Researcher: The target is a TIGR04255 family protein from Cyanophyceae. Its site consists mostly of strands and their adjoining loops, and the design is an 83-residue minibinder.

Target sequence: MAKAVFEKAPLTEVVCGVEFNAPNFSSVHFGMYWQKVLERFPMPPLDRSPIGEMPILSLMPQLRRVWFQSQDQKKLVQLQADRFLYNWRKLAENDRYPHFQEVYQEFEREWAVFQEWWDEIGKVQQIPLNVPGVEFSFRALQPLRYELTYINQIDASFGWTNSSDHRKIFNFLGRDWEGCRVGKPGLHNTNLEFVLPDGLGTLGVAISQAMKLEDETALLFCELTARSPDARVNLQEWFKAANKNIVQTFIDLLQEDIKREWDLKWLEP

Starting binder: SRKDRKGMLARIQPKYAKDGVVVVEATVRDPRGEPLRRYEVRVQPDPSSPDPNDLVIDVTGDETDEEDVEFIKAAIRLFMTNN

A model of the two together, with the target as the first chain:
Amino acid sequence: MAKAVFEKAPLTEVVCGVEFNAPNFSSVHFGMYWQKVLERFPMPPLDRSPIGEMPILSLMPQLRRVWFQSQDQKKLVQLQADRFLYNWRKLAENDRYPHFQEVYQEFEREWAVFQEWWDEIGKVQQIPLNVPGVEFSFRALQPLRYELTYINQIDASFGWTNSSDHRKIFNFLGRDWEGCRVGKPGLHNTNLEFVLPDGLGTLGVAISQAMKLEDETALLFCELTARSPDARVNLQEWFKAANKNIVQTFIDLLQEDIKREWDLKWLEP
Amino acid sequence: SRKDRKGMLARIQPKYAKDGVVVVEATVRDPRGEPLRRYEVRVQPDPSSPDPNDLVIDVTGDETDEEDVEFIKAAIRLFMTNN
Repeated sequence: MAKAVFEKAPLTEVVCGVEFNAPNFSSVHFGMYWQKVLERFPMPPLDRSPIGEMPILSLMPQLRRVWFQSQDQKKLVQLQADRFLYNWRKLAENDRYPHFQEVYQEFEREWAVFQEWWDEIGKVQQIPLNVPGVEFSFRALQPLRYELTYINQIDASFGWTNSSDHRKIFNFLGRDWEGCRVGKPGLHNTNLEFVLPDGLGTLGVAISQAMKLEDETALLFCELTARSPDARVNLQEWFKAANKNIVQTFIDLLQEDIKREWDLKWLEP
Repeated sequence: SRKDRKGMLARIQPKYAKDGVVVVEATVRDPRGEPLRRYEVRVQPDPSSPDPNDLVIDVTGDETDEEDVEFIKAAIRLFMTNN
């Protein structure tokens, strides 16, 4: 199976995620989980707003999303009542992407730790009830859907400074604006949605303009997210296929000149 | 400063335009995860100025940070005033 690597890659973040159902998940579980993973994620946890919009009709306050970070902050577990996410992030210019296989293996390990932890606390906390005609058992965590996200930050070092440069990066965006009466657009945002082959789900591509707070560097933010329709496909098989589709789609959307400038290499396993 | 700004960025997405006002969503994203803060930005030419590059920019959000607001305004001016 062919693989592709950019020697000069704009990739800054990879997120592996599972949406799940965990009955009775509550605020106390965050602290209990943190104690389980403290050695790998020792940084003080941070509260964030949950992912996904809660209907205003909810009768209970939505629980927060909590970040558990590695010592160097490049690795991150994000946990909320219905989602488990694992991030690799580029924090410094010289940080190297460890490649998908390593990120996935770490995600798979942490996801397994979370599931095993949930099982253990469920066995300790479960009160057995013997009711005739009803089997009462521990409710295991139920995976529902998978998600894989790649985030690219394309700044001037990658050939983009403003909306005139969309067409230099992507083969389907922008144009030469020189002849346009009102000039180039101030903002140029694009969202694509693909149906993935083999029942794998969907792939969304979101391209938008952004600026770094640190130094006001302008960049093109390109986010690719594969989402499964359910969790019936084996975890490893789905993530491997999703990764292949994300990488190939990103390459397919690039101008040929950019593939050479970013030093695209095709690798065989 | 009281805020860690290393690696953070503001992502600018146009939403719609109505009655001469362009509505933009700005999300501040930190380097370790999903978007941190969300802002609605309303952008229009200054009606008291003949220069179309003179913009009135109003930034609102659930959690406002004055440095974010100044930064978002700068980003909008950079992106939208070279027409």

How do the two meet?

Modeller: The binder's first strand pairs with the target backbone at Q209 and M211, and its helix lies against target L187, M211 and L213. A binder loop reaches a separate patch around target R48, W67 and R89. All the structures and outcomes here are computed predictions, untested in the laboratory.

Researcher: The first variant is I12L+R32D. Binder I12 touches target L187 and pairs with the Q209 backbone, while binder R32 rests against target W67 and R89, close to R48. What happens?

Modeller: There is a predicted gain, and this becomes the working design. D32 forms salt bridges with target R48 and R89. L12 keeps the old contacts and adds a backbone hydrogen bond to target N189, which also bonds to binder Q13. Replacing repulsion between arginines with attraction plausibly helps, but the changes come together, so neither can take the credit alone.

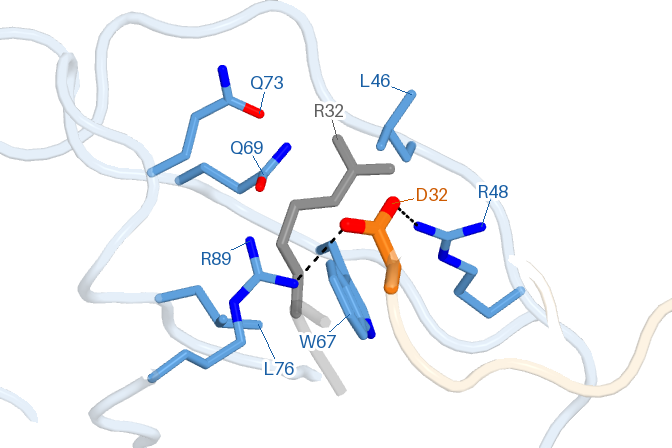
R32D near target R48, W67 and R89, with the old side chain gray, the new one orange and target residues blue. Only one of the repeated predictions is pictured each time, with dashes for its possible hydrogen bonds; the text follows the consensus of the predictions, so the two can differ.

Researcher: Binder M8, in a loop, leans on target L213 and shares a backbone hydrogen bond with it. What does M8E do?

Modeller: The modelled interaction gets weaker, so M8 stays. Glutamate preserves both the bond and the contact, but a charged carboxylate is probably a poorer neighbour for leucine than the nonpolar methionine is.

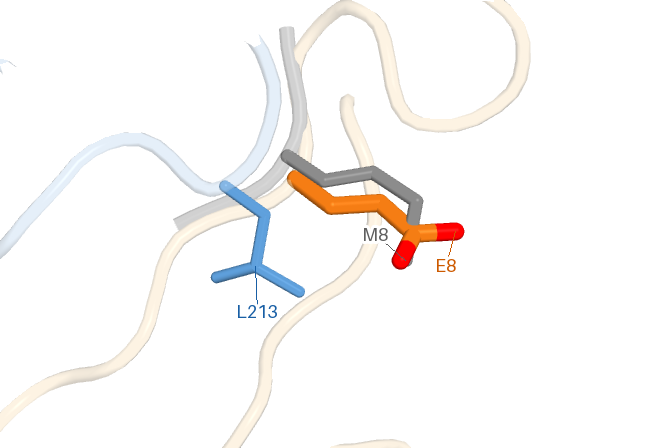
M8E beside target L213.

Researcher: What about Q13I, at the strand residue that hydrogen-bonds to target N189?

Modeller: The prediction is essentially unchanged, and Q13 is kept. Isoleucine touches N189 without bonding to it. Binder L12 loses its contacts with target L187 and N189, and binder F79 leaves target W160. The bonds to N189 seem dispensable, or the new packing offsets their loss.

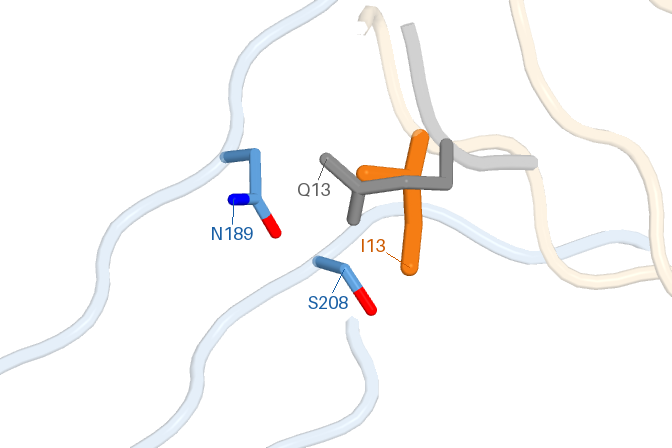
Q13I with target N189 and S208.

Researcher: In the binder's helix, F71 lies against target M211, L213 and E216. How does F71D fare?

Modeller: It brings a large predicted gain and joins the working design. D71 still touches L213, while binder R2 gains contact with target E214 and binder L78 with target A218. Charge is an unlikely explanation, because the aspartate sits near the negative E216. Removing the bulky ring may instead let the surrounding residues settle better.

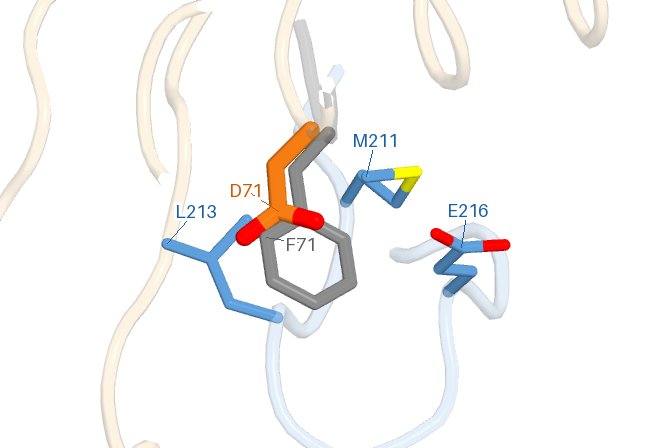
F71D among target M211, L213 and E216.

Researcher: Binder L9, on the first strand, contacts target K212, L219 and F221. Does L9I matter?

Modeller: It makes little predicted difference, so L9 remains. Isoleucine gives up K212 but still reaches L219 and F221, and presumably covers that nonpolar patch about as well.

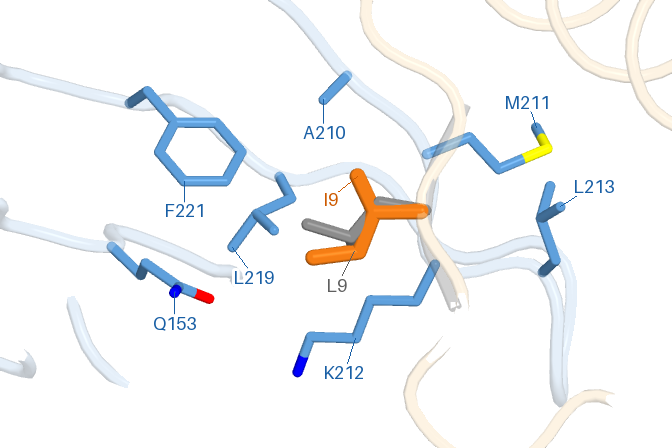
L9I near target K212, L219 and F221.

Researcher: In K6R+P14Y, the binder's old lysine touches target E214 and its old proline touches target L187. What is the result?

Modeller: The pair is predicted to destabilize the complex and is dropped. R6 makes a salt bridge with E214, and Y14 makes a backbone hydrogen bond to target N189 but loses the L187 contact. Proline's packing and rigidity may be worth more than the added polar contacts, although either change could be responsible.

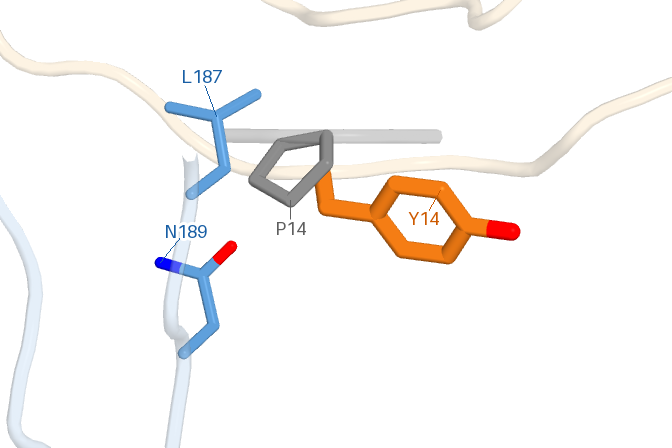
P14Y beside target L187 and N189.

Researcher: And M8V+D71P? Both binder residues touch target L213, with M8 also bonding to its backbone and D71 lying near target E216.

Modeller: That is a predicted loss, and neither change is kept. Both new residues still meet L213, and the backbone bond survives, but binder R2 loses its contact with target E214 and its salt bridge with E216. Proline lacks a backbone amide hydrogen and could disturb the helix, though its effect cannot be separated from valine's.

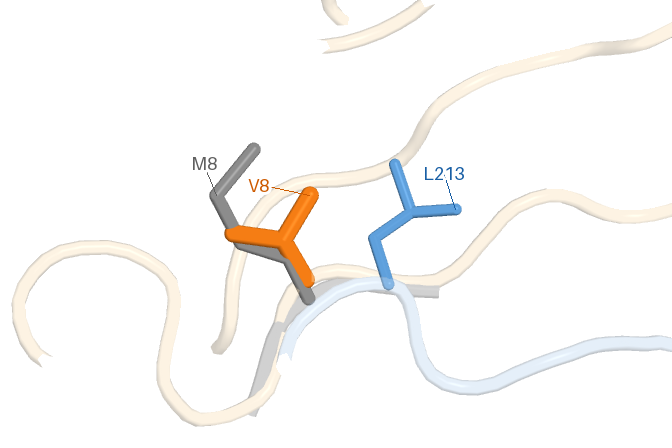
M8V next to target L213.

Researcher: Binder A75 faces target M211 from the helix. What follows from A75V?

Modeller: The modelled interaction weakens, so the working design retains alanine. Valine still touches M211, but nearby contacts rearrange: binder L78 loses target A218, and binder F79 trades target A210 for G186. The larger, branched side chain probably nudges the helix out of its earlier fit.

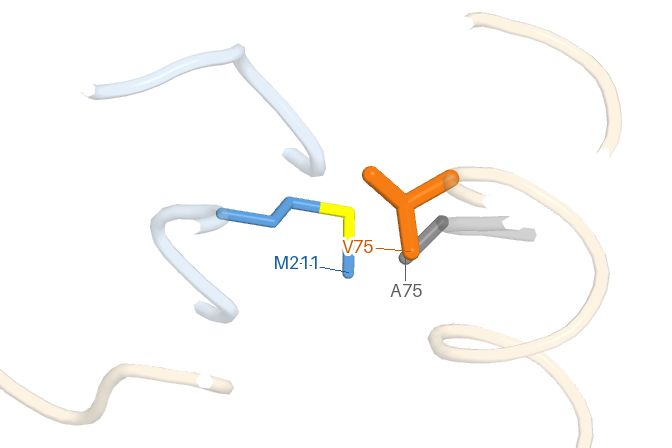
A75V facing target M211.

Researcher: Binder V28, on the second strand, only grazes target L213. How does V28I compare?

Modeller: It is predicted to stabilize the complex and is carried forward. I28 now rests against L213. Isoleucine keeps the branching that suits a strand and adds one carbon, which likely closes a small gap between nonpolar surfaces.

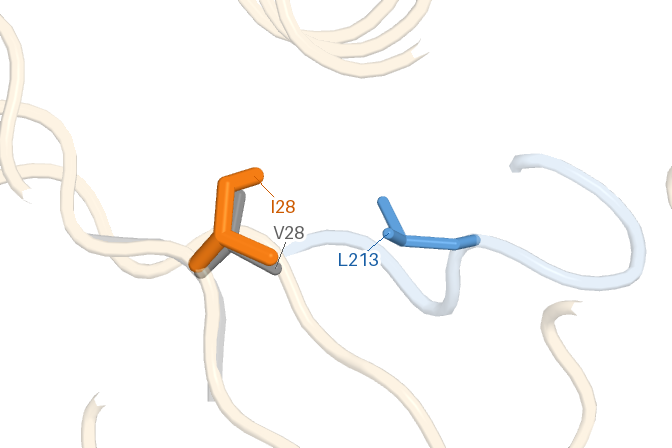
V28I alongside target L213.

Researcher: Take L9I+R11L. Binder L9 touches target K212, L219 and F221. Binder R11 lies over target A210 and F221, hydrogen-bonds to S208 and forms a salt bridge with E223. Where does this variant land?

Modeller: It is predicted to be about level with the working design, which stays as it is. I9 retains only F221, and L11 merely brushes the target. The contacts do not explain why losing so much costs so little.

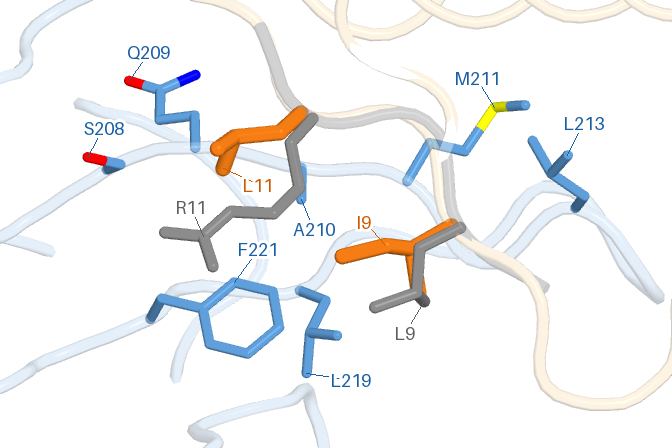
L9I+R11L with target S208, A210, L219 and F221.

Researcher: L9I+A74V combines that same strand change with one at binder A74, which touches target M211 and E216. What comes of it?

Modeller: Neither a gain nor a loss is predicted, and the pair is left out. I9 meets target L219 and F221, and V74 keeps alanine's partners. Position 74 appears to have more room for valine than position 75, at least in this combination.

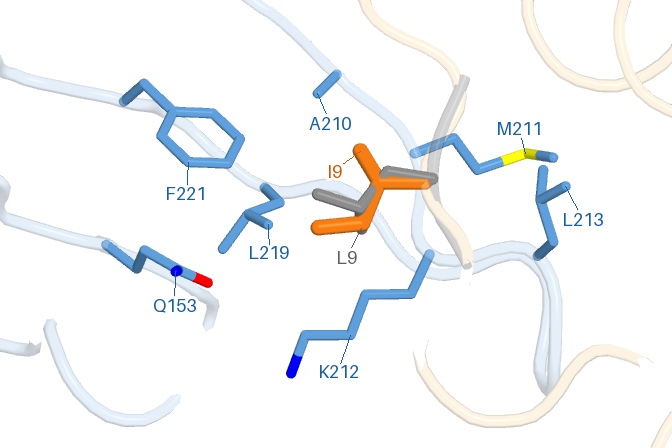
The L9I change of this pair, near target L219 and F221.

Researcher: What about L9E+R11E? It replaces the binder leucine beside target L219 and F221, and the arginine bonded to target S208 and E223.

Modeller: The modelled interaction holds steady, and L9 and R11 stay. E9 still lies against L219 and F221. E11 loses the salt bridge but hydrogen-bonds to S208 and touches target A210 and F221. Perhaps the glutamates' carbon stems supply enough packing while backbone pairing holds the strand.

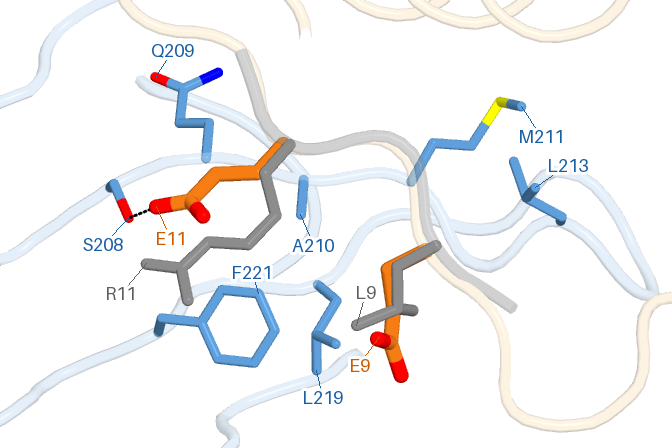
L9E+R11E near target S208, A210, L219 and F221.

Researcher: Back on the helix, binder D71 touches target L213 and sits near E216. What does D71L give?

Modeller: The predicted result is much the same, so aspartate remains. Leucine contacts target M211, L213 and E216, as phenylalanine does in the starting design. This suggests that the gain from F71D owes more to removing the ring than to adding a charge.

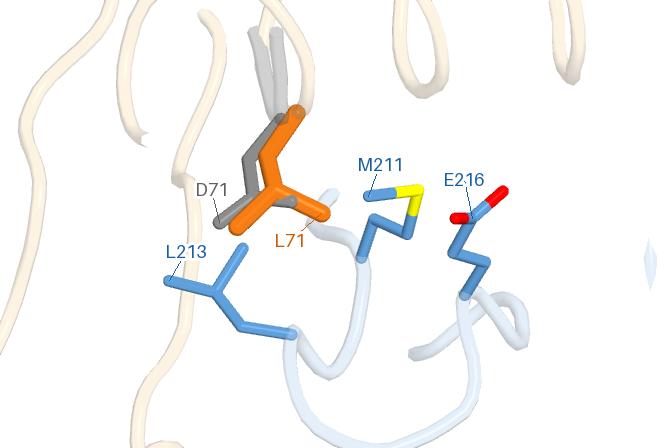
D71L among target M211, L213 and E216.

Researcher: And D71I, replacing the same aspartate beside target L213 and E216?

Modeller: There the predicted loss is large, and D71 stays. Isoleucine touches L213, but binder A74 loses target M211 and binder L78 loses target A218. Unlike leucine and aspartate, isoleucine branches right next to the backbone, which may crowd the helix and shift its face away from the target.

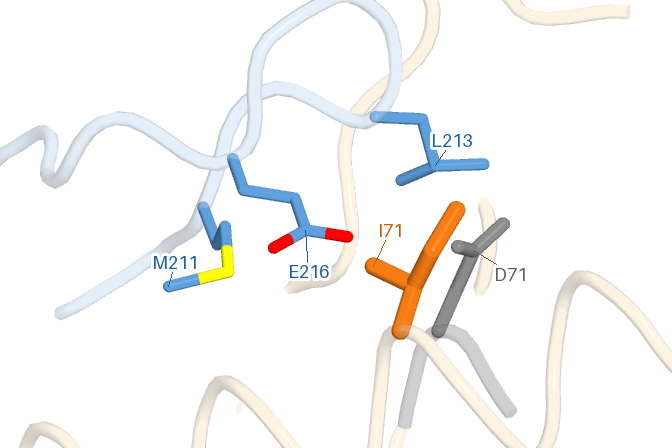
D71I with target M211, L213 and E216.

Researcher: Binder N83, at the chain's end, has no lasting contact with the target. Does N83T have an effect?

Modeller: The prediction hardly moves, and the change is not adopted. Threonine makes no stable contact either, so this position probably contributes little to the interface.

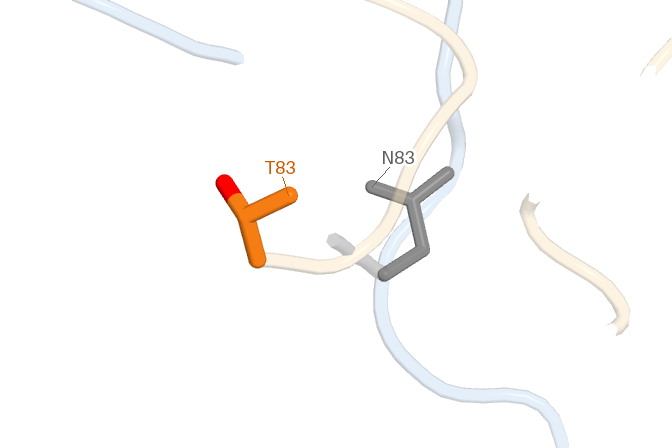
N83T, with the old binder laid onto the new pose and no target residue close enough to draw.

Researcher: Binder A10 pairs with target M211 through a backbone hydrogen bond. How does A10Y turn out?

Modeller: The modelled interaction gets much weaker, so alanine is retained. Tyrosine keeps the bond and adds contact with target M211 and L213, but binder A74 loses M211. The ring likely intrudes where the binder's own helix meets the target, so added contact comes at the expense of fit.

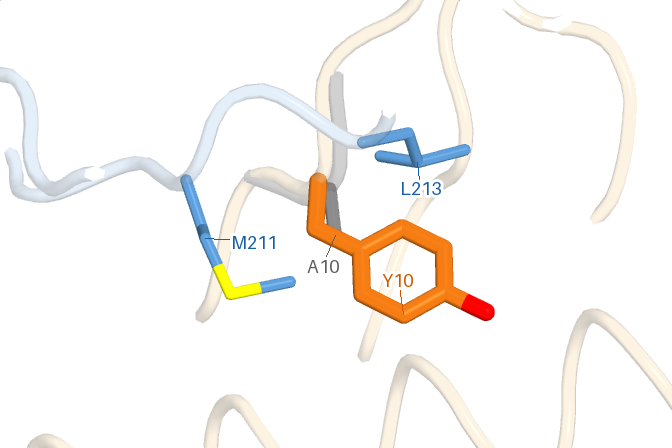
A10Y beside target M211 and L213.

Researcher: What does L9M do, given the binder leucine's contacts with target K212, L219 and F221?

Modeller: It is predicted to be roughly neutral, and L9 stays. Methionine keeps L219 and F221 and lets go of K212. As with isoleucine and glutamate, the position seems to accept varied side chains that can reach F221.

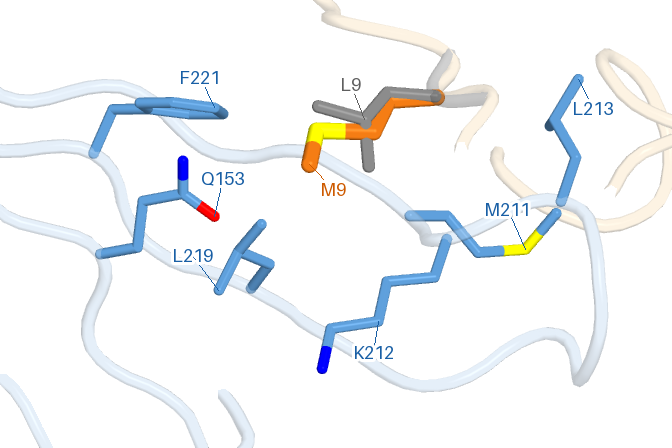
L9M near target K212, L219 and F221.

Researcher: Which design ranks best overall?

Modeller: The one carrying I12L+V28I+R32D+F71D. It shows a large predicted gain over the start, and its interface is modelled with confidence.

Its sequence: SRKDRKGMLARLQPKYAKDGVVVVEATIRDPDGEPLRRYEVRVQPDPSSPDPNDLVIDVTGDETDEEDVEDIKAAIRLFMTNN

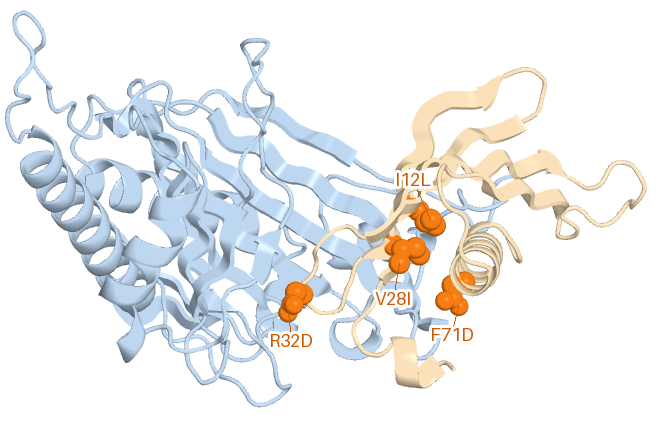
The whole final complex, with the target pale blue, the binder pale orange and side chains that differ from the start as orange spheres.

Researcher: What does this target want from a binder, then?

Modeller: The predictions favor backbone pairing from binder positions 8, 10 and 12 to target L213, M211 and Q209, surrounded by closely fitted nonpolar side chains. Against target L213, they prefer methionine to glutamate at binder position 8, and isoleucine to valine at 28. Binder L12, P14, F79 and M80 cover target L187, and binder L78 meets M211 and A218, although no variant changes positions 78 to 80.

At the basic patch, the favored design offers acidic side chains: binder D30, D32 and E34 form salt bridges among target R48, R65 and R89. The support for D32 comes only in combination with L12.

Around target M211, the predictions favor keeping alanine at binder positions 10 and 75, with aspartate or leucine at 71. They disfavor tyrosine at 10, valine at 75, and phenylalanine or isoleucine at 71, as well as the paired changes that remove P14 or introduce P71. Binder positions 9, 11, 13 and 83 tolerate the changes tried. Overall, they favor filling small gaps while avoiding side chains that disturb how the helix lies against the target.